User: The target is a predicted bacterial phosphohydrolase: MRIHVLSDLHLEFGSFDYPKVDADLVVLAGDTHVKLNGAKWAIENIPDVPTLYILGNHEYYGEKLPKLSSKLKELCEGTNIHILENNVFEHKGYRFFGATLWTDMSLHGDPLVGGVEALRMNDYKRIRHSSTYRKLRPIDTQFQHAGTISKMTKFMESGDPANSIIITHHAPSIRSLPHQRRNELISCAYTSHLDDLVEELNPLLWIHGHIHHSQDYNIGKTRILSNPRAYVDSPNTGFEPELVIDLEDELERYRAQ
The starting nanobody, numbered sequentially like the target, is: EVQLVESGGGVVQPGRSLRLSCAASGFSIYNFAMHWVRQAPGKGLEWIGNIFGPLPPNYNPSLKSLVTISRDDSTNTLYLQMNSLRAEDTAIYYCARAFGASIGPDAGLKYWGKGTLVTVSS

Modelled complex:
Amino acid sequence: MRIHVLSDLHLEFGSFDYPKVDADLVVLAGDTHVKLNGAKWAIENIPDVPTLYILGNHEYYGEKLPKLSSKLKELCEGTNIHILENNVFEHKGYRFFGATLWTDMSLHGDPLVGGVEALRMNDYKRIRHSSTYRKLRPIDTQFQHAGTISKMTKFMESGDPANSIIITHHAPSIRSLPHQRRNELISCAYTSHLDDLVEELNPLLWIHGHIHHSQDYNIGKTRILSNPRAYVDSPNTGFEPELVIDLEDELERYRAQ
Amino acid sequence: EVQLVESGGGVVQPGRSLRLSCAASGFSIYNFAMHWVRQAPGKGLEWIGNIFGPLPPNYNPSLKSLVTISRDDSTNTLYLQMNSLRAEDTAIYYCARAFGASIGPDAGLKYWGKGTLVTVSS
Repeated sequence: MRIHVLSDLHLEFGSFDYPKVDADLVVLAGDTHVKLNGAKWAIENIPDVPTLYILGNHEYYGEKLPKLSSKLKELCEGTNIHILENNVFEHKGYRFFGATLWTDMSLHGDPLVGGVEALRMNDYKRIRHSSTYRKLRPIDTQFQHAGTISKMTKFMESGDPANSIIITHHAPSIRSLPHQRRNELISCAYTSHLDDLVEELNPLLWIHGHIHHSQDYNIGKTRILSNPRAYVDSPNTGFEPELVIDLEDELERYRAQ
Repeated sequence: EVQLVESGGGVVQPGRSLRLSCAASGFSIYNFAMHWVRQAPGKGLEWIGNIFGPLPPNYNPSLKSLVTISRDDSTNTLYLQMNSLRAEDTAIYYCARAFGASIGPDAGLKYWGKGTLVTVSS
């Protein structure tokens, strides 16, 4: 089973010609576009291949959390685009869990301190809470993060880790950050320190986006992978528009460890 | 090495309150679901409740009005406050860490403390 991996296409800033790739499934690990526009693009431009669509923080700009995910699921009903937000998709013997994830604001210690620093992010200026219409607050995304981790745990308990893939927008480890960003307090809004959790849950593969720097490393038996296009003017992201992962090769690697 | 050490047990009179502690080491209690479980003499395990991250604690509905779970992240310590204690609350009280963020009464509990005995007796 071959998967085409993309994230952070950021179509709000520049077009992307979807390449012809021989794949059984496509992964869009968040920040495809704002609002409904990324899903509309995917419906029009991706061949009739199952496509897992993760909401990034940019999808929510000018929208409401959690309401947007319901709107996207309704839009994509009957199409090959599958919106994953704390849900599961199964295909050809593999299981996928997808969610935005957010962060716990604890990368550098006290989540209250991290949350105050995170208020500088557009996430907390341009996203509203669904039921109250107030601006989203760091505590709200911390709650989403905790809820996602709980559901991810149940997903991992219900099946074999060796055929289980996790897809998020926000990153699971400080190791996804370039070295110069690892000491920045604001980085608590990009990633969490989930290394022990990843090693315990032990999925085959964890795909993410958000950090505009391609990464490929292991935590225990789990491969952590990102392939972000980022902004049109962003040099040296390491983006590979035709990146395909063969899950049988990954399973062979996983079992040899 | 993951270690969990309960303390604060002992003999207490009916109607009194007691606070149990669980000192955790080898991991951050904020990042995992932490549970309290008890076992009365001759009975099976009874789940009391759990706490995980910023989420409000979950409680066994039959105990919800009698107990409060809290933690201090700076000391990596889990607490169980018990009020209006009764003879039937006599039990060994265990602190446990779940597999990942597994919550609720059916959670898989991977690491356990040795327990602390609470005896409610006049």

Model: All structures and binding effects here come from computation, not measurement.

User: In the first trial, how does changing the binder's alanine 101 to asparagine and serine 102 to arginine affect binding?

Model: Predicted binding strength falls sharply, so the start remains the running best. In CDR3, Ala101 rests against the target's helical Ile149 and Ser150, its backbone hydrogen-bonding to Thr153, while Ser102 hydrogen-bonds to target Glu157. The variant cannot be placed reliably. Larger side chains may crowd the helix, but this trial cannot separate their effects.

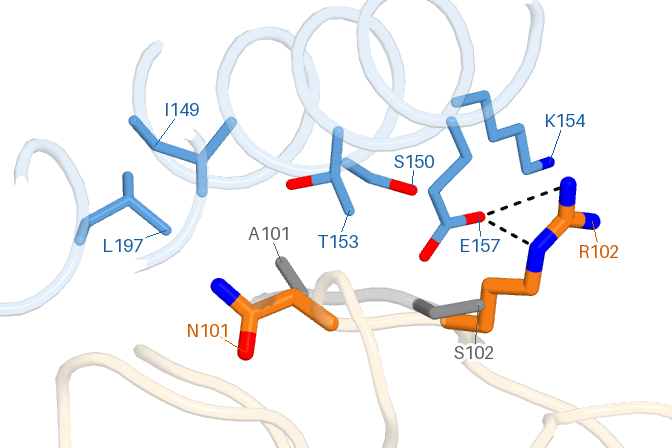
Alanine 101 to asparagine and serine 102 to arginine, with old side chains gray, new ones orange, and target residues including Ile149, Thr153 and Glu157 blue. Each close-up shows one of several predicted models, with close polar atoms joined by dashes; only those that persist from model to model count as bonds in the text.

User: Is glycine 100 to threonine a help, a hindrance or neither?

Model: A major hindrance, by prediction, and it is dropped. The backbone of Gly100 in CDR3 hydrogen-bonds to target Glu200, whereas threonine leaves no dependable binding arrangement. Glycine has no side chain, so it may allow a close approach or backbone bend that a branched residue resists.

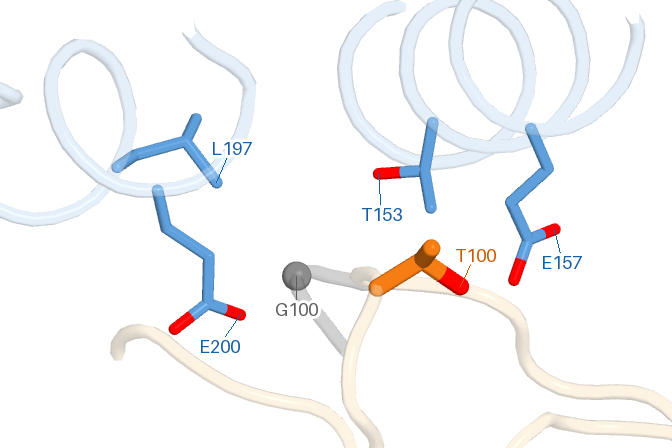
Glycine 100 to threonine, overlaid on the earlier pose beside target Thr153, Glu157, Leu197 and Glu200.

User: Does asparagine 31 to tyrosine reduce affinity?

Model: No, predicted affinity increases, and this becomes the running best. Asn31 in CDR1 only grazes the target's loop residues Asp104 and His193. Tyrosine also reaches target Ser106 and Leu194. Its ring may cover these loops better, though such light contacts explain little.

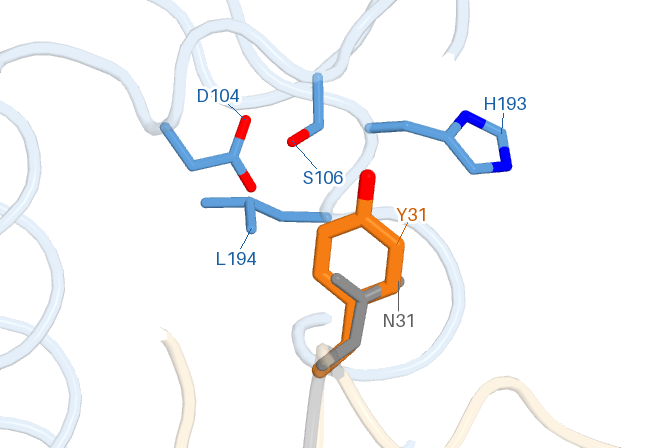
Asparagine 31 to tyrosine, with target Asp104, Ser106, His193 and Leu194.

User: With phenylalanine 99 to asparagine and glycine 100 to valine, is binding tighter or looser than for the running best?

Model: Far looser in the prediction, so neither is kept. Phe99 in CDR3 lies against the target's Thr153, Glu157, Glu200 and Leu201, bridging helices, while Gly100 supplies its backbone hydrogen bond. The variant has no trustworthy fit. Losing the ring, crowding its neighbor, or both could be responsible.

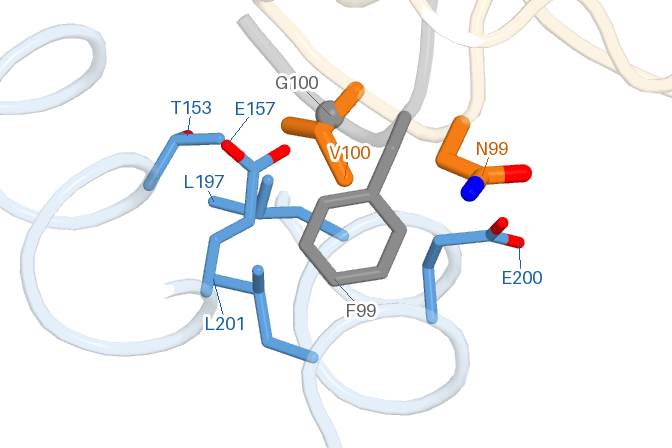
Phenylalanine 99 to asparagine and glycine 100 to valine, with target Thr153, Glu157, Glu200 and Leu201.

User: What is the impact of phenylalanine 32 to histidine?

Model: Computed binding strength drops steeply, and phenylalanine stays. This CDR1 ring sits against the target's Asp196, Leu197 and Glu200; with histidine, the binder's placement becomes uncertain. A smaller, more polar ring probably covers the leucine and the acidic residues' carbon stems less well.

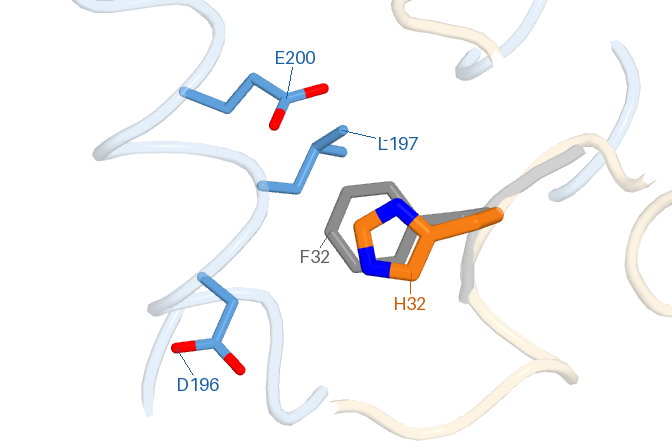
Phenylalanine 32 to histidine, overlaid on the earlier pose beside target Asp196, Leu197 and Glu200.

User: What is your verdict on phenylalanine 52 to leucine?

Model: A predicted hindrance, so it is set aside. Phe52 in CDR2 covers the target's Ala146 and Ile149, while leucine merely brushes Ala146 and Ser150. Elsewhere, binder Tyr31 gains hydrogen bonds to target Asp104 and Ser106 and settles against Leu194, but binder Ser102 loses its bond to target Glu157. The gains apparently fail to offset the losses.

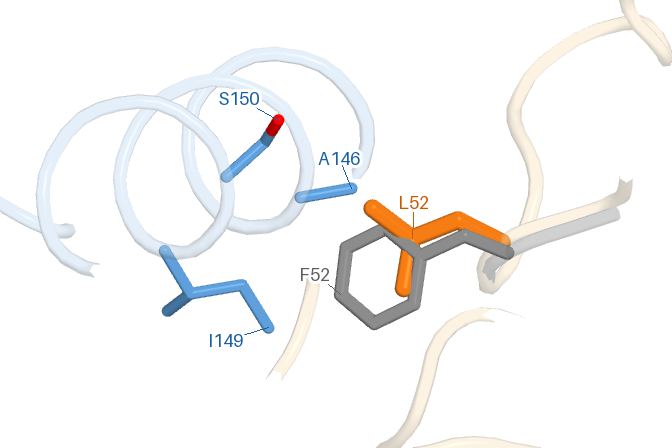
Phenylalanine 52 to leucine, with target Ala146, Ile149 and Ser150.

User: Does phenylalanine 32 to leucine lower affinity?

Model: Yes, predicted affinity falls greatly, and the running best stands. The ring's contacts with target Asp196, Leu197 and Glu200 give way to an unreliable complex. Since histidine also fares badly, this spot seems to need phenylalanine's combination of size, flatness and nonpolar surface.

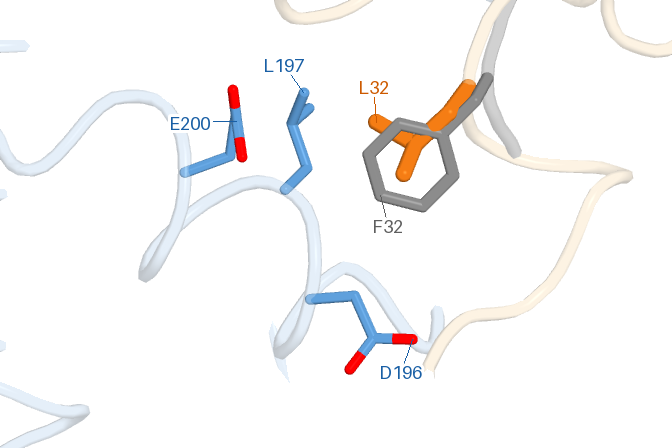
Phenylalanine 32 to leucine, with target Asp196, Leu197 and Glu200.

User: Do phenylalanine 99 to histidine and alanine 101 to tryptophan tighten or loosen binding?

Model: They loosen modelled binding severely and are discarded. Before, Phe99 reaches target Leu201 and its surroundings, and Ala101 tucks against target Ile149 and Ser150. Afterward, no convincing arrangement emerges. Histidine may be too polar or tryptophan too bulky, but neither is tested alone.

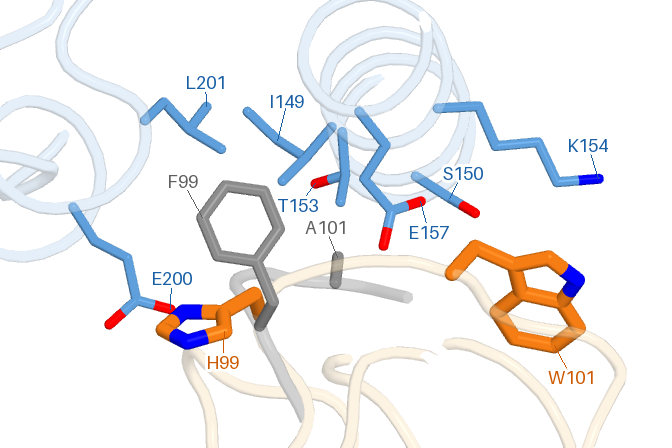
Phenylalanine 99 to histidine and alanine 101 to tryptophan, overlaid on the earlier pose beside target Ile149, Ser150, Thr153 and Leu201.

User: How does tyrosine 31 to leucine affect binding strength?

Model: It is predicted to stay about the same, so Tyr31 remains. Leucine keeps faint contact with target His193 and Leu194, trading Asp104 and Ser106 for Leu197. Both side chains offer more nonpolar surface than the original asparagine, which may matter more here than having a ring.

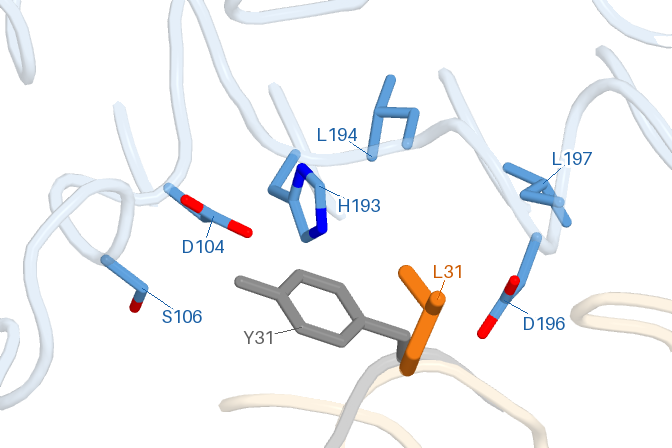
Tyrosine 31 to leucine, with target Asp104, Ser106, His193, Leu194 and Leu197.

User: Does serine 102 to tyrosine help, hinder or do neither?

Model: It hinders predicted binding and is not kept. Tyrosine leans on target Thr153 and Lys154 but gives up serine's hydrogen bond to Glu157. Binder Ile103 gains a backbone hydrogen bond to target Ser150, yet binder Ala101 loses its packing with target Ile149, and binder Lys110 its salt bridge to target Glu200. The ring seems to unsettle CDR3.

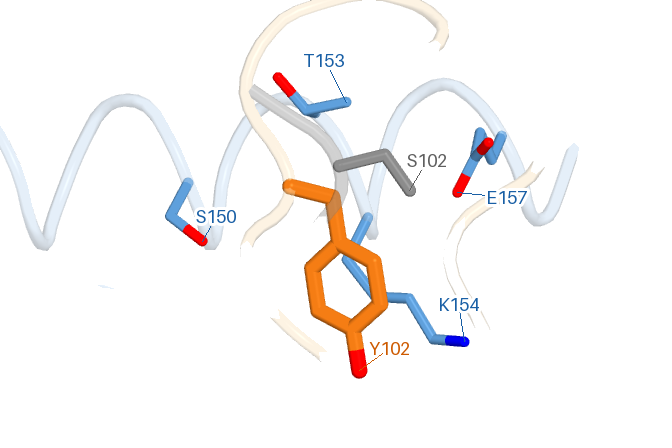
Serine 102 to tyrosine, with target Ser150, Thr153, Lys154 and Glu157.

User: Do tyrosine 30 to phenylalanine and phenylalanine 32 to leucine reduce affinity?

Model: Yes, computed affinity drops heavily, and both are rejected. Tyr30 in CDR1 ordinarily rests on target Asp104, and Phe32 on the target helix around Leu197, but the variant's contacts are too uncertain to describe. Leu32 alone already causes a large loss, so the effect of removing Tyr30's hydroxyl remains unknown.

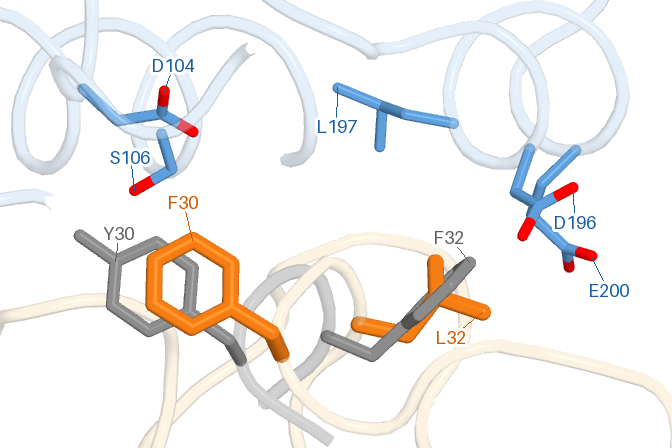
Tyrosine 30 to phenylalanine and phenylalanine 32 to leucine, with target Asp104, Asp196, Leu197 and Glu200.

User: With aspartate 106 to asparagine and glycine 108 to arginine, does the binder hold more tightly or more loosely?

Model: More tightly, by prediction, and both join Tyr31 in the running best. In CDR3, position 106 has no lasting target contact before or after, and position 108 only skims target Glu157 either way, so contacts do not explain the gain. Removing a negative charge and adding a positive one may suit this acidic site, though neither replacement can be credited alone.

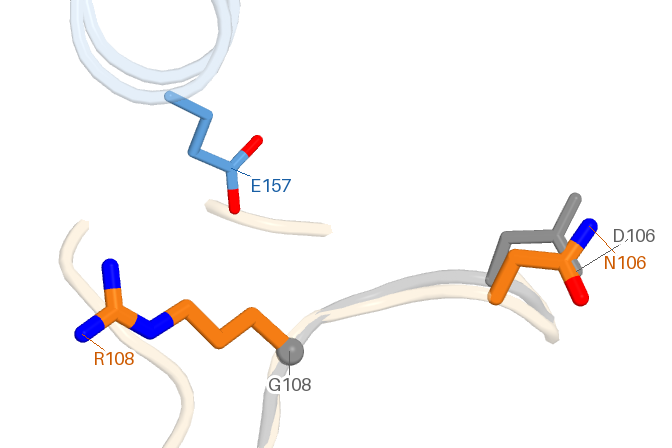
Aspartate 106 to asparagine and glycine 108 to arginine, with target Glu157.

User: What is the impact of serine 102 to arginine by itself?

Model: Predicted binding strength decreases, so serine stays. Arginine swaps the hydrogen bond to target Glu157 for a salt bridge and lies along Thr153, Lys154 and Glu157, while binder Tyr31 settles against target His193. These contacts do not account for the loss. As with tyrosine, accommodating a large side chain may cost more than it returns.

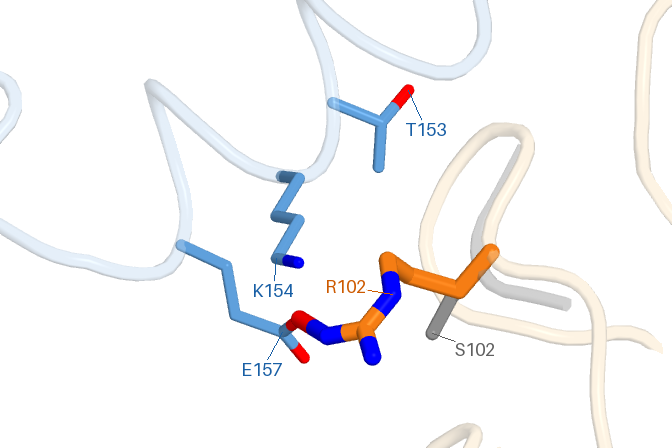
Serine 102 to arginine, with target Thr153, Lys154 and Glu157.

User: What is your verdict on tyrosine 31 to phenylalanine with alanine 101 to glutamine?

Model: A large predicted hindrance, and neither carries forward. Tyr31's light touch on the target loops and Ala101's fit against target Ile149, Ser150 and Thr153 are replaced by no steady contacts. The binder shifts, and its Tyr30 and Phe32 lose their packing with target Asp104, Asp196 and Leu197. Because position 31 tolerates leucine, glutamine is the likelier cause, but it is not isolated.

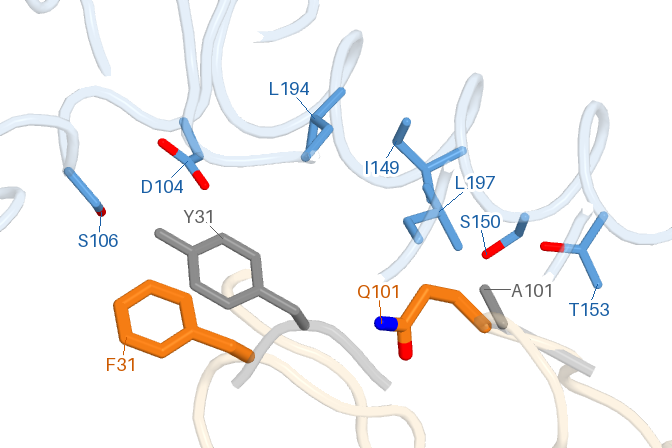
Tyrosine 31 to phenylalanine and alanine 101 to glutamine, with target Asp104, Ile149, Ser150, Thr153 and Leu194.

User: Does proline 54 to valine reduce affinity?

Model: No, modelled affinity rises, and Val54 enters the running best. Proline in CDR2 meets the target's Gln142, Phe143 and Ala146. Valine keeps Gln142 and Phe143, and binder Tyr31 gains firmer contact with target His193. Valine may preserve nonpolar contact while freeing the loop from proline's rigid backbone.

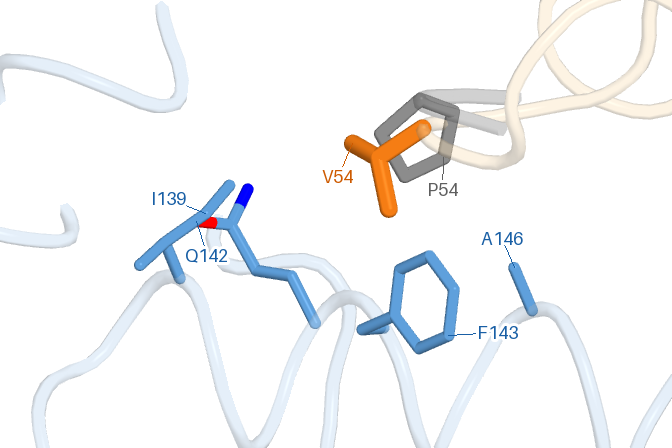
Proline 54 to valine, with target Ile139, Gln142, Phe143 and Ala146.

User: Does phenylalanine 52 to asparagine make binding tighter or looser?

Model: Much looser, as computed, so Phe52 stays. Its ring presses against target Ala146 and Ile149, whereas asparagine scarcely reaches Ala146 and Ser150. A short polar amide is probably a poor cover for this nonpolar patch.

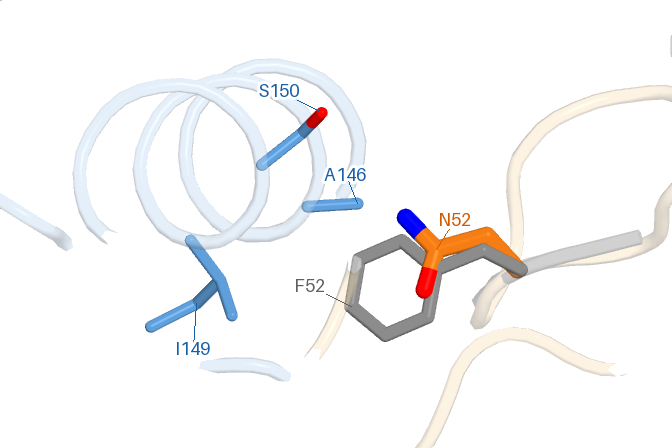
Phenylalanine 52 to asparagine, with target Ala146, Ile149 and Ser150.

User: How does phenylalanine 52 to valine affect binding?

Model: Predicted binding strength falls sharply, leaving the running best unchanged. Valine loses the ring's hold on target Ala146 and Ile149 and makes no stable contact. Alongside leucine's milder loss, this suggests that reach matters as well as nonpolar character.

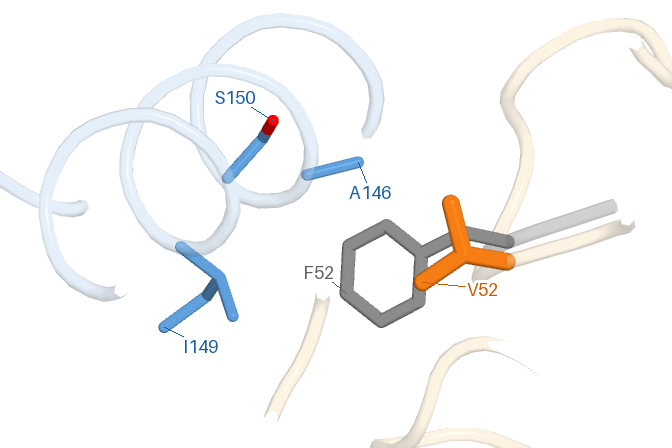
Phenylalanine 52 to valine, with target Ala146, Ile149 and Ser150.

User: Which design is best overall?

Model: The one combining asparagine 31 to tyrosine, proline 54 to valine, aspartate 106 to asparagine and glycine 108 to arginine. It is predicted to bind far better than the start, with a confidently modelled interface.

Its sequence is: EVQLVESGGGVVQPGRSLRLSCAASGFSIYYFAMHWVRQAPGKGLEWIGNIFGVLPPNYNPSLKSLVTISRDDSTNTLYLQMNSLRAEDTAIYYCARAFGASIGPNARLKYWGKGTLVTVSS

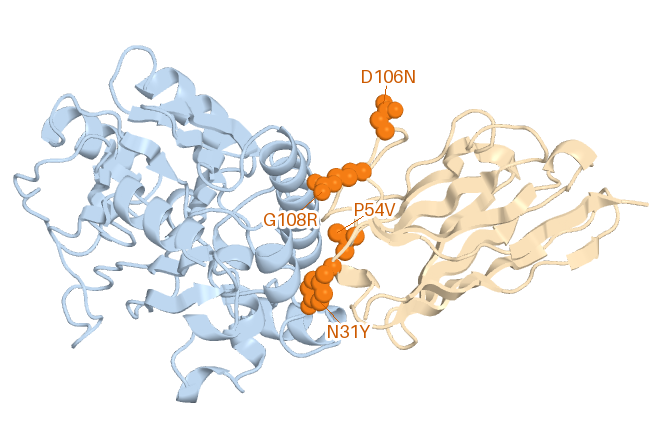
The whole final complex, with the target pale blue, the binder pale orange and side chains that differ from the start as orange spheres.

User: What does this target want from a binder?

Model: The predictions favor phenylalanines against its helices: binder Phe32 by target Asp196 and Glu200, Phe52 on target Ala146 and Ile149, and Phe99 among target Thr153, Glu157, Glu200 and Leu201. They also favor small residues in CDR3, where Gly100, Ala101 and Ser102 hydrogen-bond to target Glu200, Thr153 and Glu157, respectively. The evidence for Phe99 and Ala101 comes only from paired replacements.

Around that core, binder Arg97 and Lys110 form salt bridges with target Glu200, and the more positive pairing of Asn106 and Arg108 in CDR3 is preferred. Binder Tyr30 lies on the target's Asp104 and Ser106, position 31 does well with tyrosine or leucine, and valine suits position 54. The predictions argue against shrinking the phenylalanines, making them polar, or adding bulk at binder positions 100 to 102, even when that offers a new salt bridge.